Student: The target is a halobacterial output domain-containing protein, with this sequence: MSDSSEDGPTYHYTFDPSLQDPVYDVVETIADLEGVEVDELPSVHETVDGMVDNVFSNPPAPEAQVEVSFTYAGYRIRLHQDGNATFIKVA

The starting antibody Fv, numbered sequentially along each chain, is: VH: QVQLVQSGAEVKKPGSSVKVSCKASGGYVMRAVIHWVRQAPGQGLEYLGYIKWYSGETNYNEKFKGRVTITADKSTSTAYMELSSLRSEDTAVYYCARARTAINPTNIAYWGQGTMVTVSS VL: DVVMTQSPLSLPVTLGQPASISCRSSQSLVDSRGGTQLYWFQQRPGQSPRRLIYKASNRDSGVPDRFSGSGSGTDFTLKISRVEAEDVGVYYCMQGLQDTPTFGQGTKLEIK

The two are predicted to dock like this:
């Protein structure tokens, strides 16, 4: 049985669509949470092969409710097409 | 490296206006949020407002409503703060400051060197 | 507006001794994301402010580990475990919860 002692805290974000780069929003969010500069984080493209970029650069119809999940830079991320996201620190 | 370089000191008469510039470099400037904060001699920090670089959206402290205008020129990577109807109590060092990321816009991390504005009759 | 209250406003400290600065907010600084929107800045004499701590307890890059932030909700503390000469200056807390951030009055740290 898992409990909260194995996972760190959960953070919720609603990204600003005017920025038009949700993958970069993920990178900036983790840099902020970790207190580092963006260029200190692993390459997001080496972690996420471009599938996330393709989904959000050609967004599906709103009723599709697409959500992608992946692990990057020590966080488990769920990113919804509406801009809502969650970040769980994997400890 | 993020840098904010401000324009030089100004001496102004009551009733006039001042426009302070803040040239931003380093980081991803298009995602920047530029804040303006002032500090009267011997006093604490007082917030004036911000501009979001990417959208041009501004927000102002109610205390300065109608007197402060914040703008940005994307072609020169320069933000401006203009304060009108100057009074002697507006004498202060004016700072621009930047949040590290757009996702947390009030998380101020970087500061310019400050611009002294002196208002004297 | 959220009111930020610091204490003490003047803090004379002997070199090598600990220092503690309190900051209280008029309302909780926990945002809708679960983060705590409390920041600490140091302003050395004649210089611009420098961020020390973000989101209540996270030490900024390049800030010595003798600085630490703690607290939650409305009560926050900045601690210096062993004060050094370069720590002289004024320390400000700031809330970033609302679109108009506000600062505490400042705490002037001096070596006595």

Tutor: Every structure and binding outcome here comes from prediction, and none is measured.

Student: The first mutant is light-chain R33N, in CDR-L1, where arginine rests against target Tyr13. Would it hurt the binder's grip?

Tutor: No, it is predicted to improve it, and becomes the running best. Asn33 keeps that contact, adds target Tyr11 and hydrogen-bonds to the backbone of target His12. A short amide seems to suit this strand, although two heavy-chain hydrogen bonds are lost elsewhere and another forms.

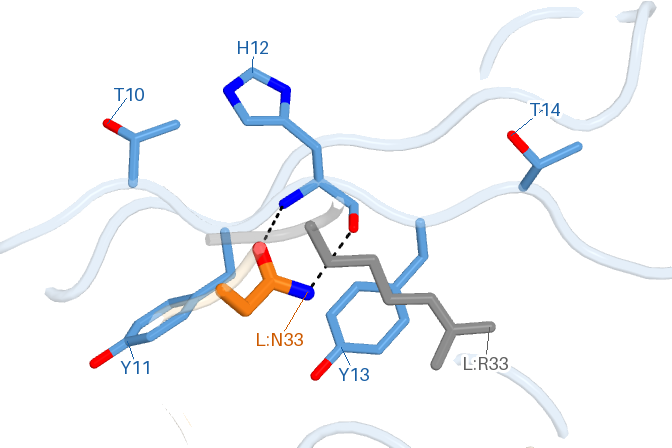
Light-chain R33N beside target Tyr11, His12 and Tyr13, with the old side chain gray, the new one orange and target residues blue. These views use one predicted model apiece and draw its polar contacts as dashes; the text follows the consensus of the predictions, so the two can differ.

Student: Heavy-chain Tyr54, in CDR-H2, touches target Leu19, while Tyr110, in CDR-H3, grazes target Glu37. Does Y54K with Y110R hurt or help?

Tutor: It hurts predicted binding badly. No reliable pose emerges, so contacts cannot explain the loss or assign it to either mutation.

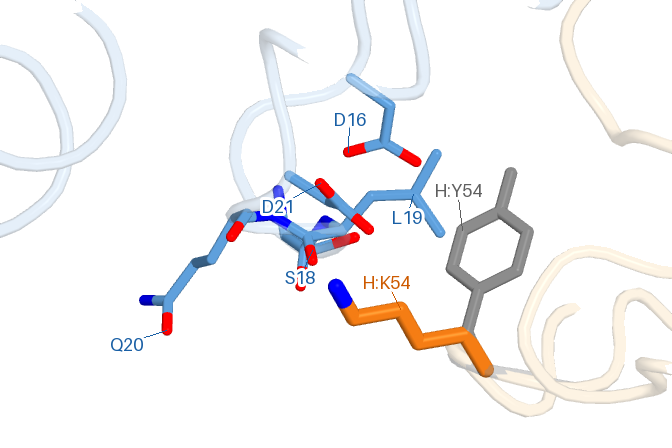
Heavy-chain Y54K, laid onto the earlier pose, near target Ser18 and Leu19.

Student: Heavy-chain Ile103, in CDR-H3, lies against target Phe15, Glu28, Thr29 and Asp32. Is I103A an upgrade or a downgrade?

Tutor: A predicted downgrade. Alanine touches target Tyr13 and Phe15 but loses the helix contacts, probably because one methyl group cannot fill the space.

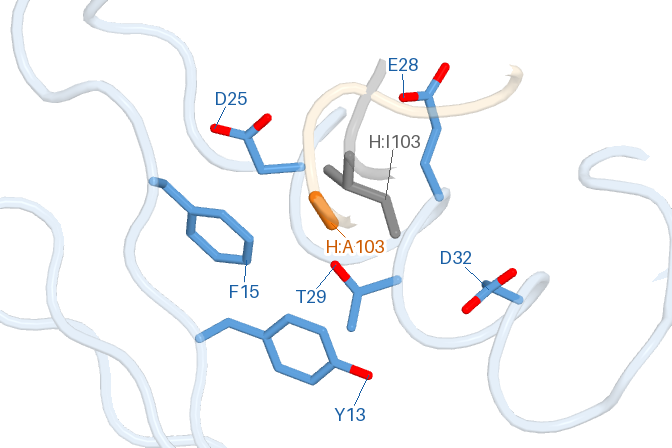
Heavy-chain I103A among target Tyr13, Phe15, Glu28 and Thr29.

Student: In heavy-chain CDR-H1, Tyr28 hydrogen-bonds to target Asp21 and leans on target Tyr24, while Met30 has no lasting contact. Would Y28R with M30E weaken binding?

Tutor: No, binding is expected to improve, and both join the running best. Arg28 stays against target Tyr24 and forms a salt bridge with Asp21, while Glu30 makes no steady contact. The charge pair is the likelier cause, though the mutations come together.

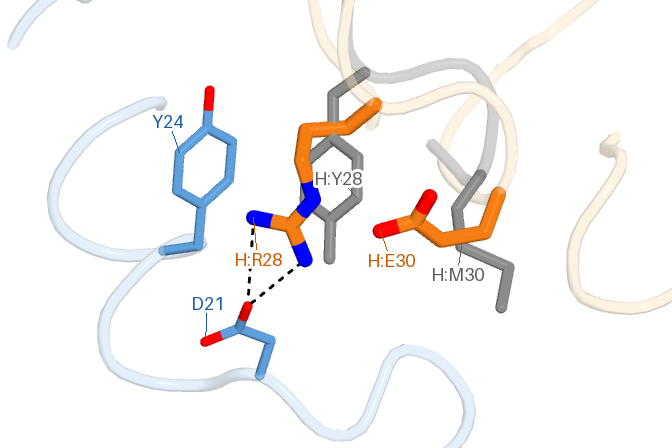
Heavy-chain Y28R and M30E with target Asp21 and Tyr24.

Student: Heavy-chain R28Y removes that bridge, and A102S changes a CDR-H3 alanine that touches target Leu19 and bonds through its backbone to target Glu28. Does the pair hurt or help?

Tutor: It hurts greatly in the prediction. Tyr28 keeps only target Tyr24. Ser102 adds a hydrogen bond to target Glu28 but leaves Leu19. That bond apparently cannot repay the lost salt bridge and nonpolar contact.

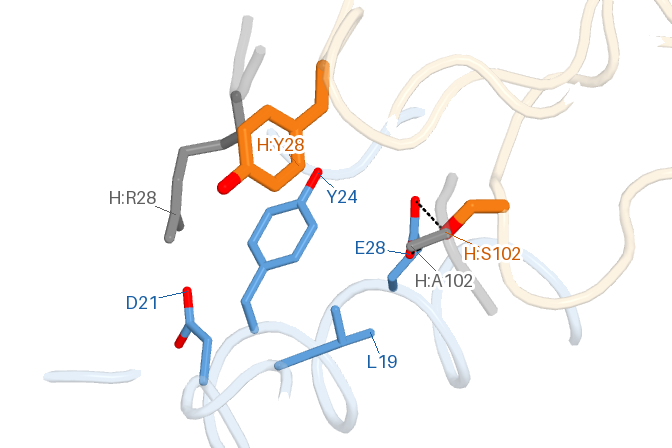
Heavy-chain R28Y and A102S with target Leu19, Asp21, Tyr24 and Glu28.

Student: Heavy-chain Arg31, in CDR-H1, bridges to target Asp25 and Glu28 and lies along Leu19 and Tyr24. Light-chain Lys55, in CDR-L2, bridges to target Asp32. Is R31Y with K55H an upgrade or a downgrade?

Tutor: A downgrade, as modelled. Tyr31 finds no stable partner, and His55 touches target Asp32 and Leu33 without a salt bridge. The pose shifts, and heavy-chain Arg28 loses its contacts too. The positive charges probably help position the antibody on this acidic helix.

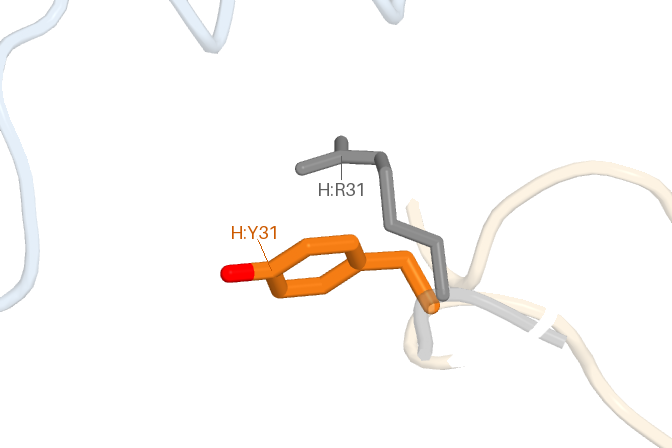
Heavy-chain R31Y, with the old binder laid onto the new pose and no target residue close enough to draw.

Student: Heavy-chain Ile103 sits between target Phe15 and the helix, and light-chain framework Tyr54 hydrogen-bonds to the backbone of target Gly35 and Val36. Would I103H with light-chain Y54H loosen the grip?

Tutor: Yes, predicted binding weakens sharply. His103 touches target Tyr13 and Phe15 and bonds to Thr29, but gives up the broad helix contact. His54 still touches target Gly35 without the backbone bonds. Either loss could matter.

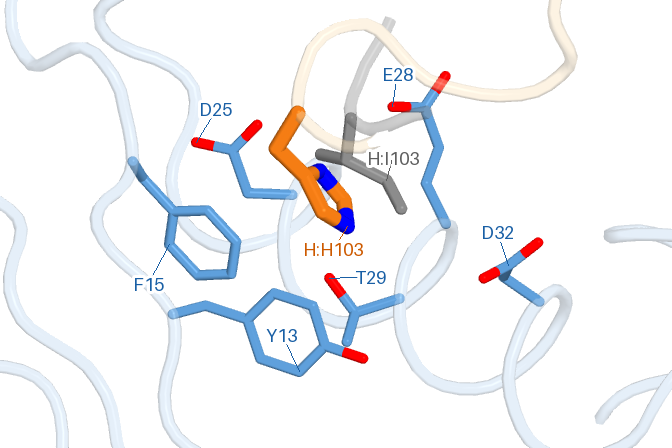
Heavy-chain I103H near target Tyr13, Phe15 and Thr29.

Student: Heavy-chain Arg100, in CDR-H3, bridges to target Glu37, and light-chain Gly35, in CDR-L1, has no regular contact. Does R100H with G35F hurt or help?

Tutor: It helps predicted binding, and both are carried forward. His100 trades the bridge for contact with target Ala31 and a hydrogen bond to the Val36 backbone. Light-chain Phe35 reaches target Tyr11 and Leu33, plausibly burying nonpolar surface that glycine cannot. Neither mutation can take the credit alone.

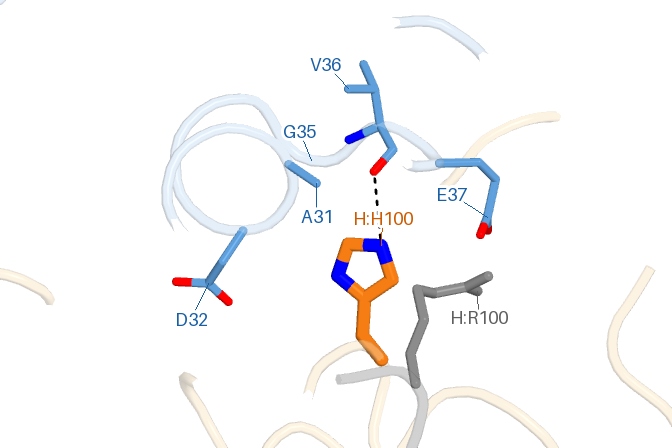
Heavy-chain R100H near target Ala31, Val36 and Glu37.

Student: Heavy-chain Arg31 still pairs with target Asp25 and Glu28. Is R31E a step up or down?

Tutor: A large predicted step down. Glu31 touches target Tyr24, but both bridges vanish and its negative charge sits near target Glu28, where repulsion is likely. Heavy-chain Arg28 also loses its bridge.

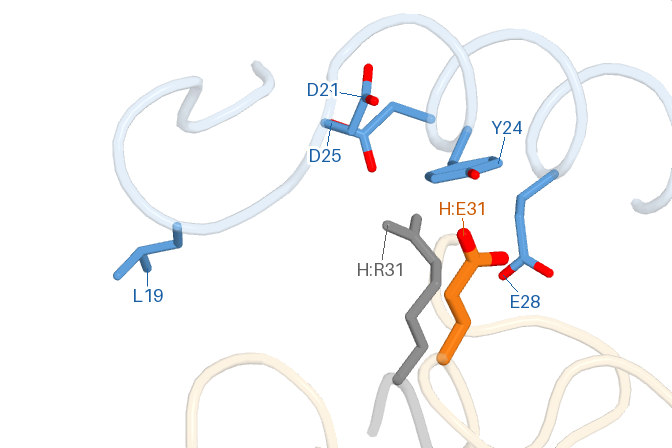
Heavy-chain R31E facing target Tyr24, Asp25 and Glu28.

Student: Heavy-chain Thr101, in CDR-H3, rests on target Glu28. Would T101V hurt the grip?

Tutor: Yes, binding is expected to weaken. Valine keeps that contact and adds target Asp32, so the contacts offer no clear explanation. Perhaps a hydroxyl suits these acidic neighbours better than a methyl.

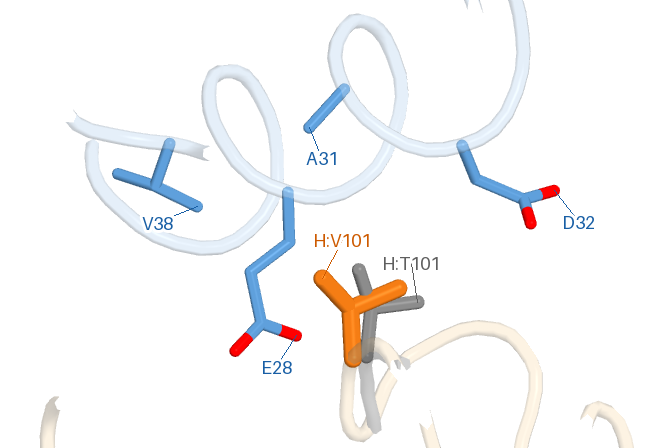
Heavy-chain T101V beside target Glu28 and Asp32.

Student: Heavy-chain Arg28 pairs with target Asp21, and heavy-chain His100 meets target Ala31 and Val36. Does R28Y with H100W hurt or help?

Tutor: It hurts, by prediction. Trp100 keeps the backbone bond and spreads over target Gly35 to Glu37, leaving Ala31. Tyr28 again lacks the salt bridge, a plausible cost, and heavy-chain Asn104 loses its bond to target Asp32.

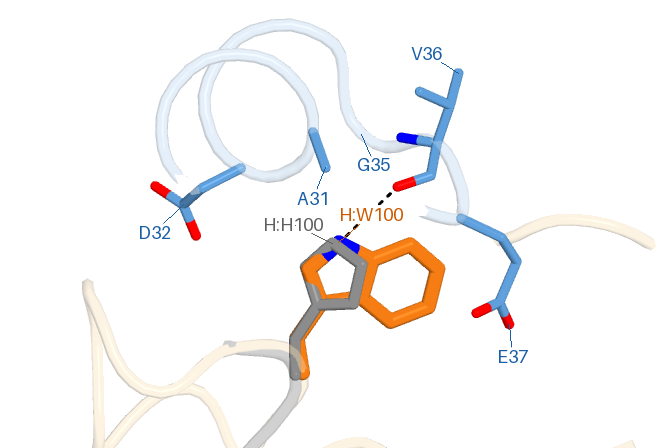
Heavy-chain H100W near target Gly35, Val36 and Glu37.

Student: Heavy-chain Asn104, in CDR-H3, hydrogen-bonds to target Asp32, and light-chain Tyr54 touches target Gly35. Is N104K with light-chain Y54T an upgrade or a downgrade?

Tutor: Neither; it is a predicted sideways move, and the running best stays. Light-chain Thr54 loses contact and Lys55 loses its bridge. However, target Asp32 now bonds to the heavy-chain Lys104 backbone and to heavy-chain His100 and Thr101, which may compensate.

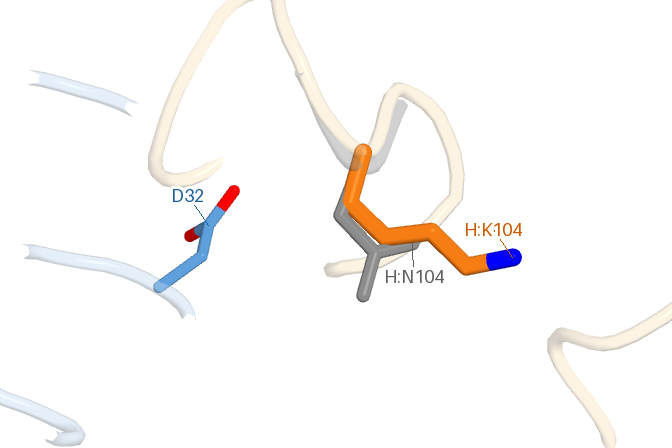
Heavy-chain N104K beside target Asp32.

Student: Heavy-chain Arg31 holds target Asp25 and Glu28, while heavy-chain Ile103 touches those and target Tyr13, Phe15 and Thr29. Would R31E with I103T weaken binding?

Tutor: Yes, severely in the prediction, with no dependable pose to inspect. The charge reversal is very damaging alone, so the threonine's share is unknown.

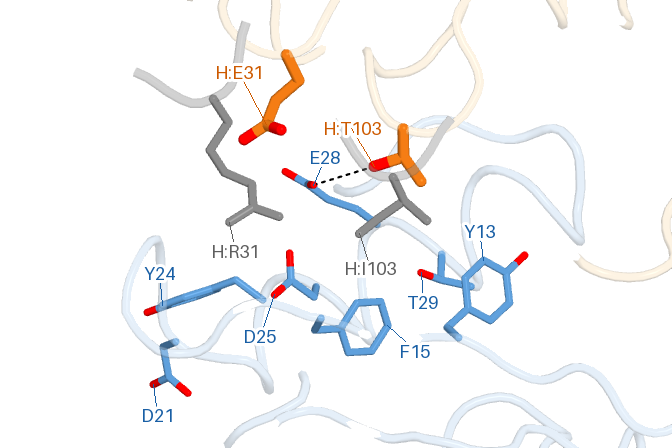
Heavy-chain I103T and R31E with target Phe15, Asp25 and Glu28.

Student: Heavy-chain R28H replaces the partner of target Asp21, and I103R replaces that same enclosed isoleucine. Do they hurt or help?

Tutor: They hurt modelled binding. His28 retains only target Tyr24. Arg103 keeps most of the isoleucine's contacts and bonds to the backbone of target Thr14, but heavy-chain Ala102 loses its bond to target Glu28. That loss and the missing bridge may both contribute.

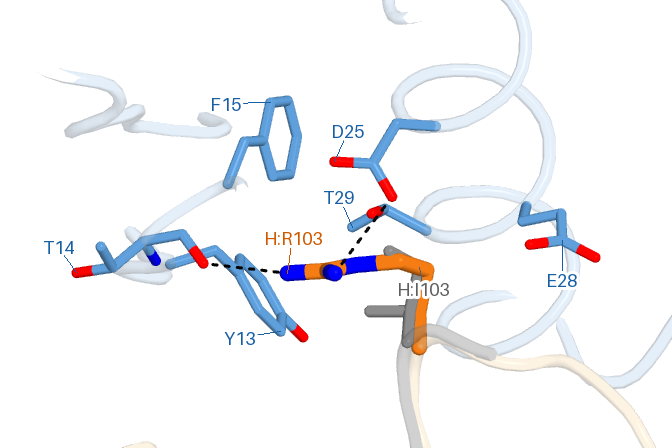
Heavy-chain I103R near target Thr14, Phe15 and Glu28.

Student: Heavy-chain Tyr54 lies against target Ser18 and Leu19. Is Y54W an upgrade or a downgrade?

Tutor: Neither; predicted binding is about level, so tyrosine stays. Tryptophan keeps both contacts and adds hydrogen bonds to target Asp16 and Ser18, which may merely replace bonds to water.

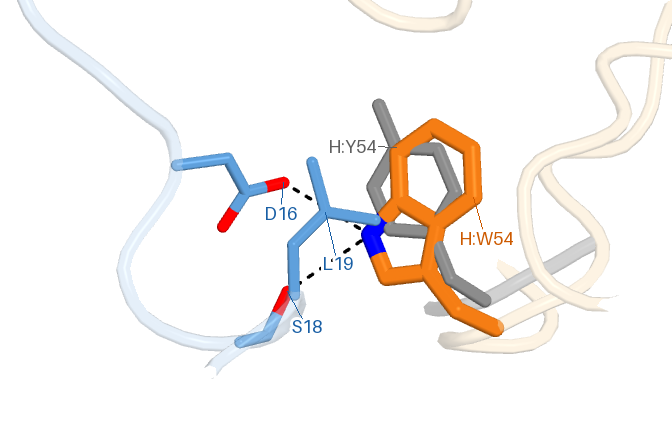
Heavy-chain Y54W with target Asp16, Ser18 and Leu19.

Student: Heavy-chain Ile103 spans the target's aromatic rings and helix, and neighbouring Asn104 bonds to target Asp32. Would I103S with N104R hurt the grip?

Tutor: Yes, predicted binding falls steeply. Both new residues only brush the target. Serine is probably too small and polar here, and arginine forms no bridge with target Asp32 despite its charge.

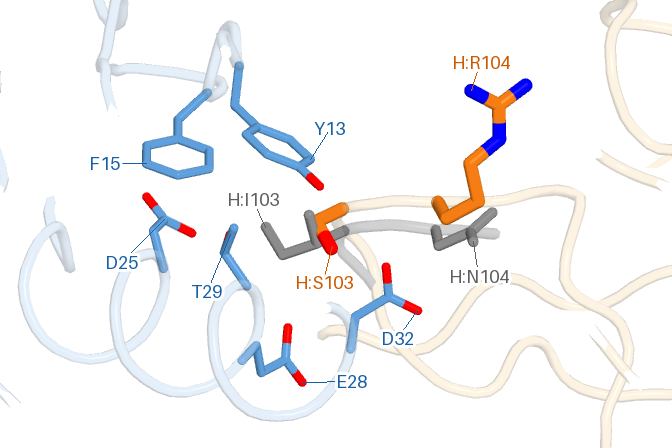
Heavy-chain I103S and N104R near target Tyr13, Glu28, Thr29 and Asp32.

Student: Which design comes out best overall?

Tutor: The one carrying heavy-chain Y28R, M30E and R100H with light-chain R33N and G35F. Its predicted binding is far better than the start's, and its interface is confidently modelled. Its sequence is: VH: QVQLVQSGAEVKKPGSSVKVSCKASGGRVERAVIHWVRQAPGQGLEYLGYIKWYSGETNYNEKFKGRVTITADKSTSTAYMELSSLRSEDTAVYYCARAHTAINPTNIAYWGQGTMVTVSS VL: DVVMTQSPLSLPVTLGQPASISCRSSQSLVDSNGFTQLYWFQQRPGQSPRRLIYKASNRDSGVPDRFSGSGSGTDFTLKISRVEAEDVGVYYCMQGLQDTPTFGQGTKLEIK

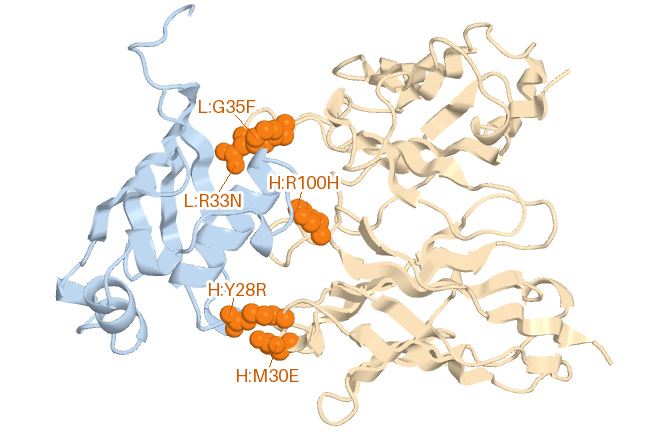
The final complex, with the target pale blue, the binder pale orange and side chains differing from the start as orange spheres.

Student: What does this target want from a binder?

Tutor: The predictions favor well-placed positive charges: heavy-chain Arg31 against target Asp25 and Glu28, heavy-chain Arg28 against target Asp21 and, less certainly, light-chain Lys55 against target Asp32. In heavy-chain CDR-H3, they favor bulky, nonpolar Ile103 and polar Thr101, with His100 and small Ala102 supported only by paired mutations.

Around that core, they favor a short amide at light-chain 33, an aromatic ring at heavy-chain 54 and possibly another at light-chain 35. They argue against an acid at heavy-chain 31, a small side chain at heavy-chain 103, and assuming that any added hydrogen bond or positive charge will help.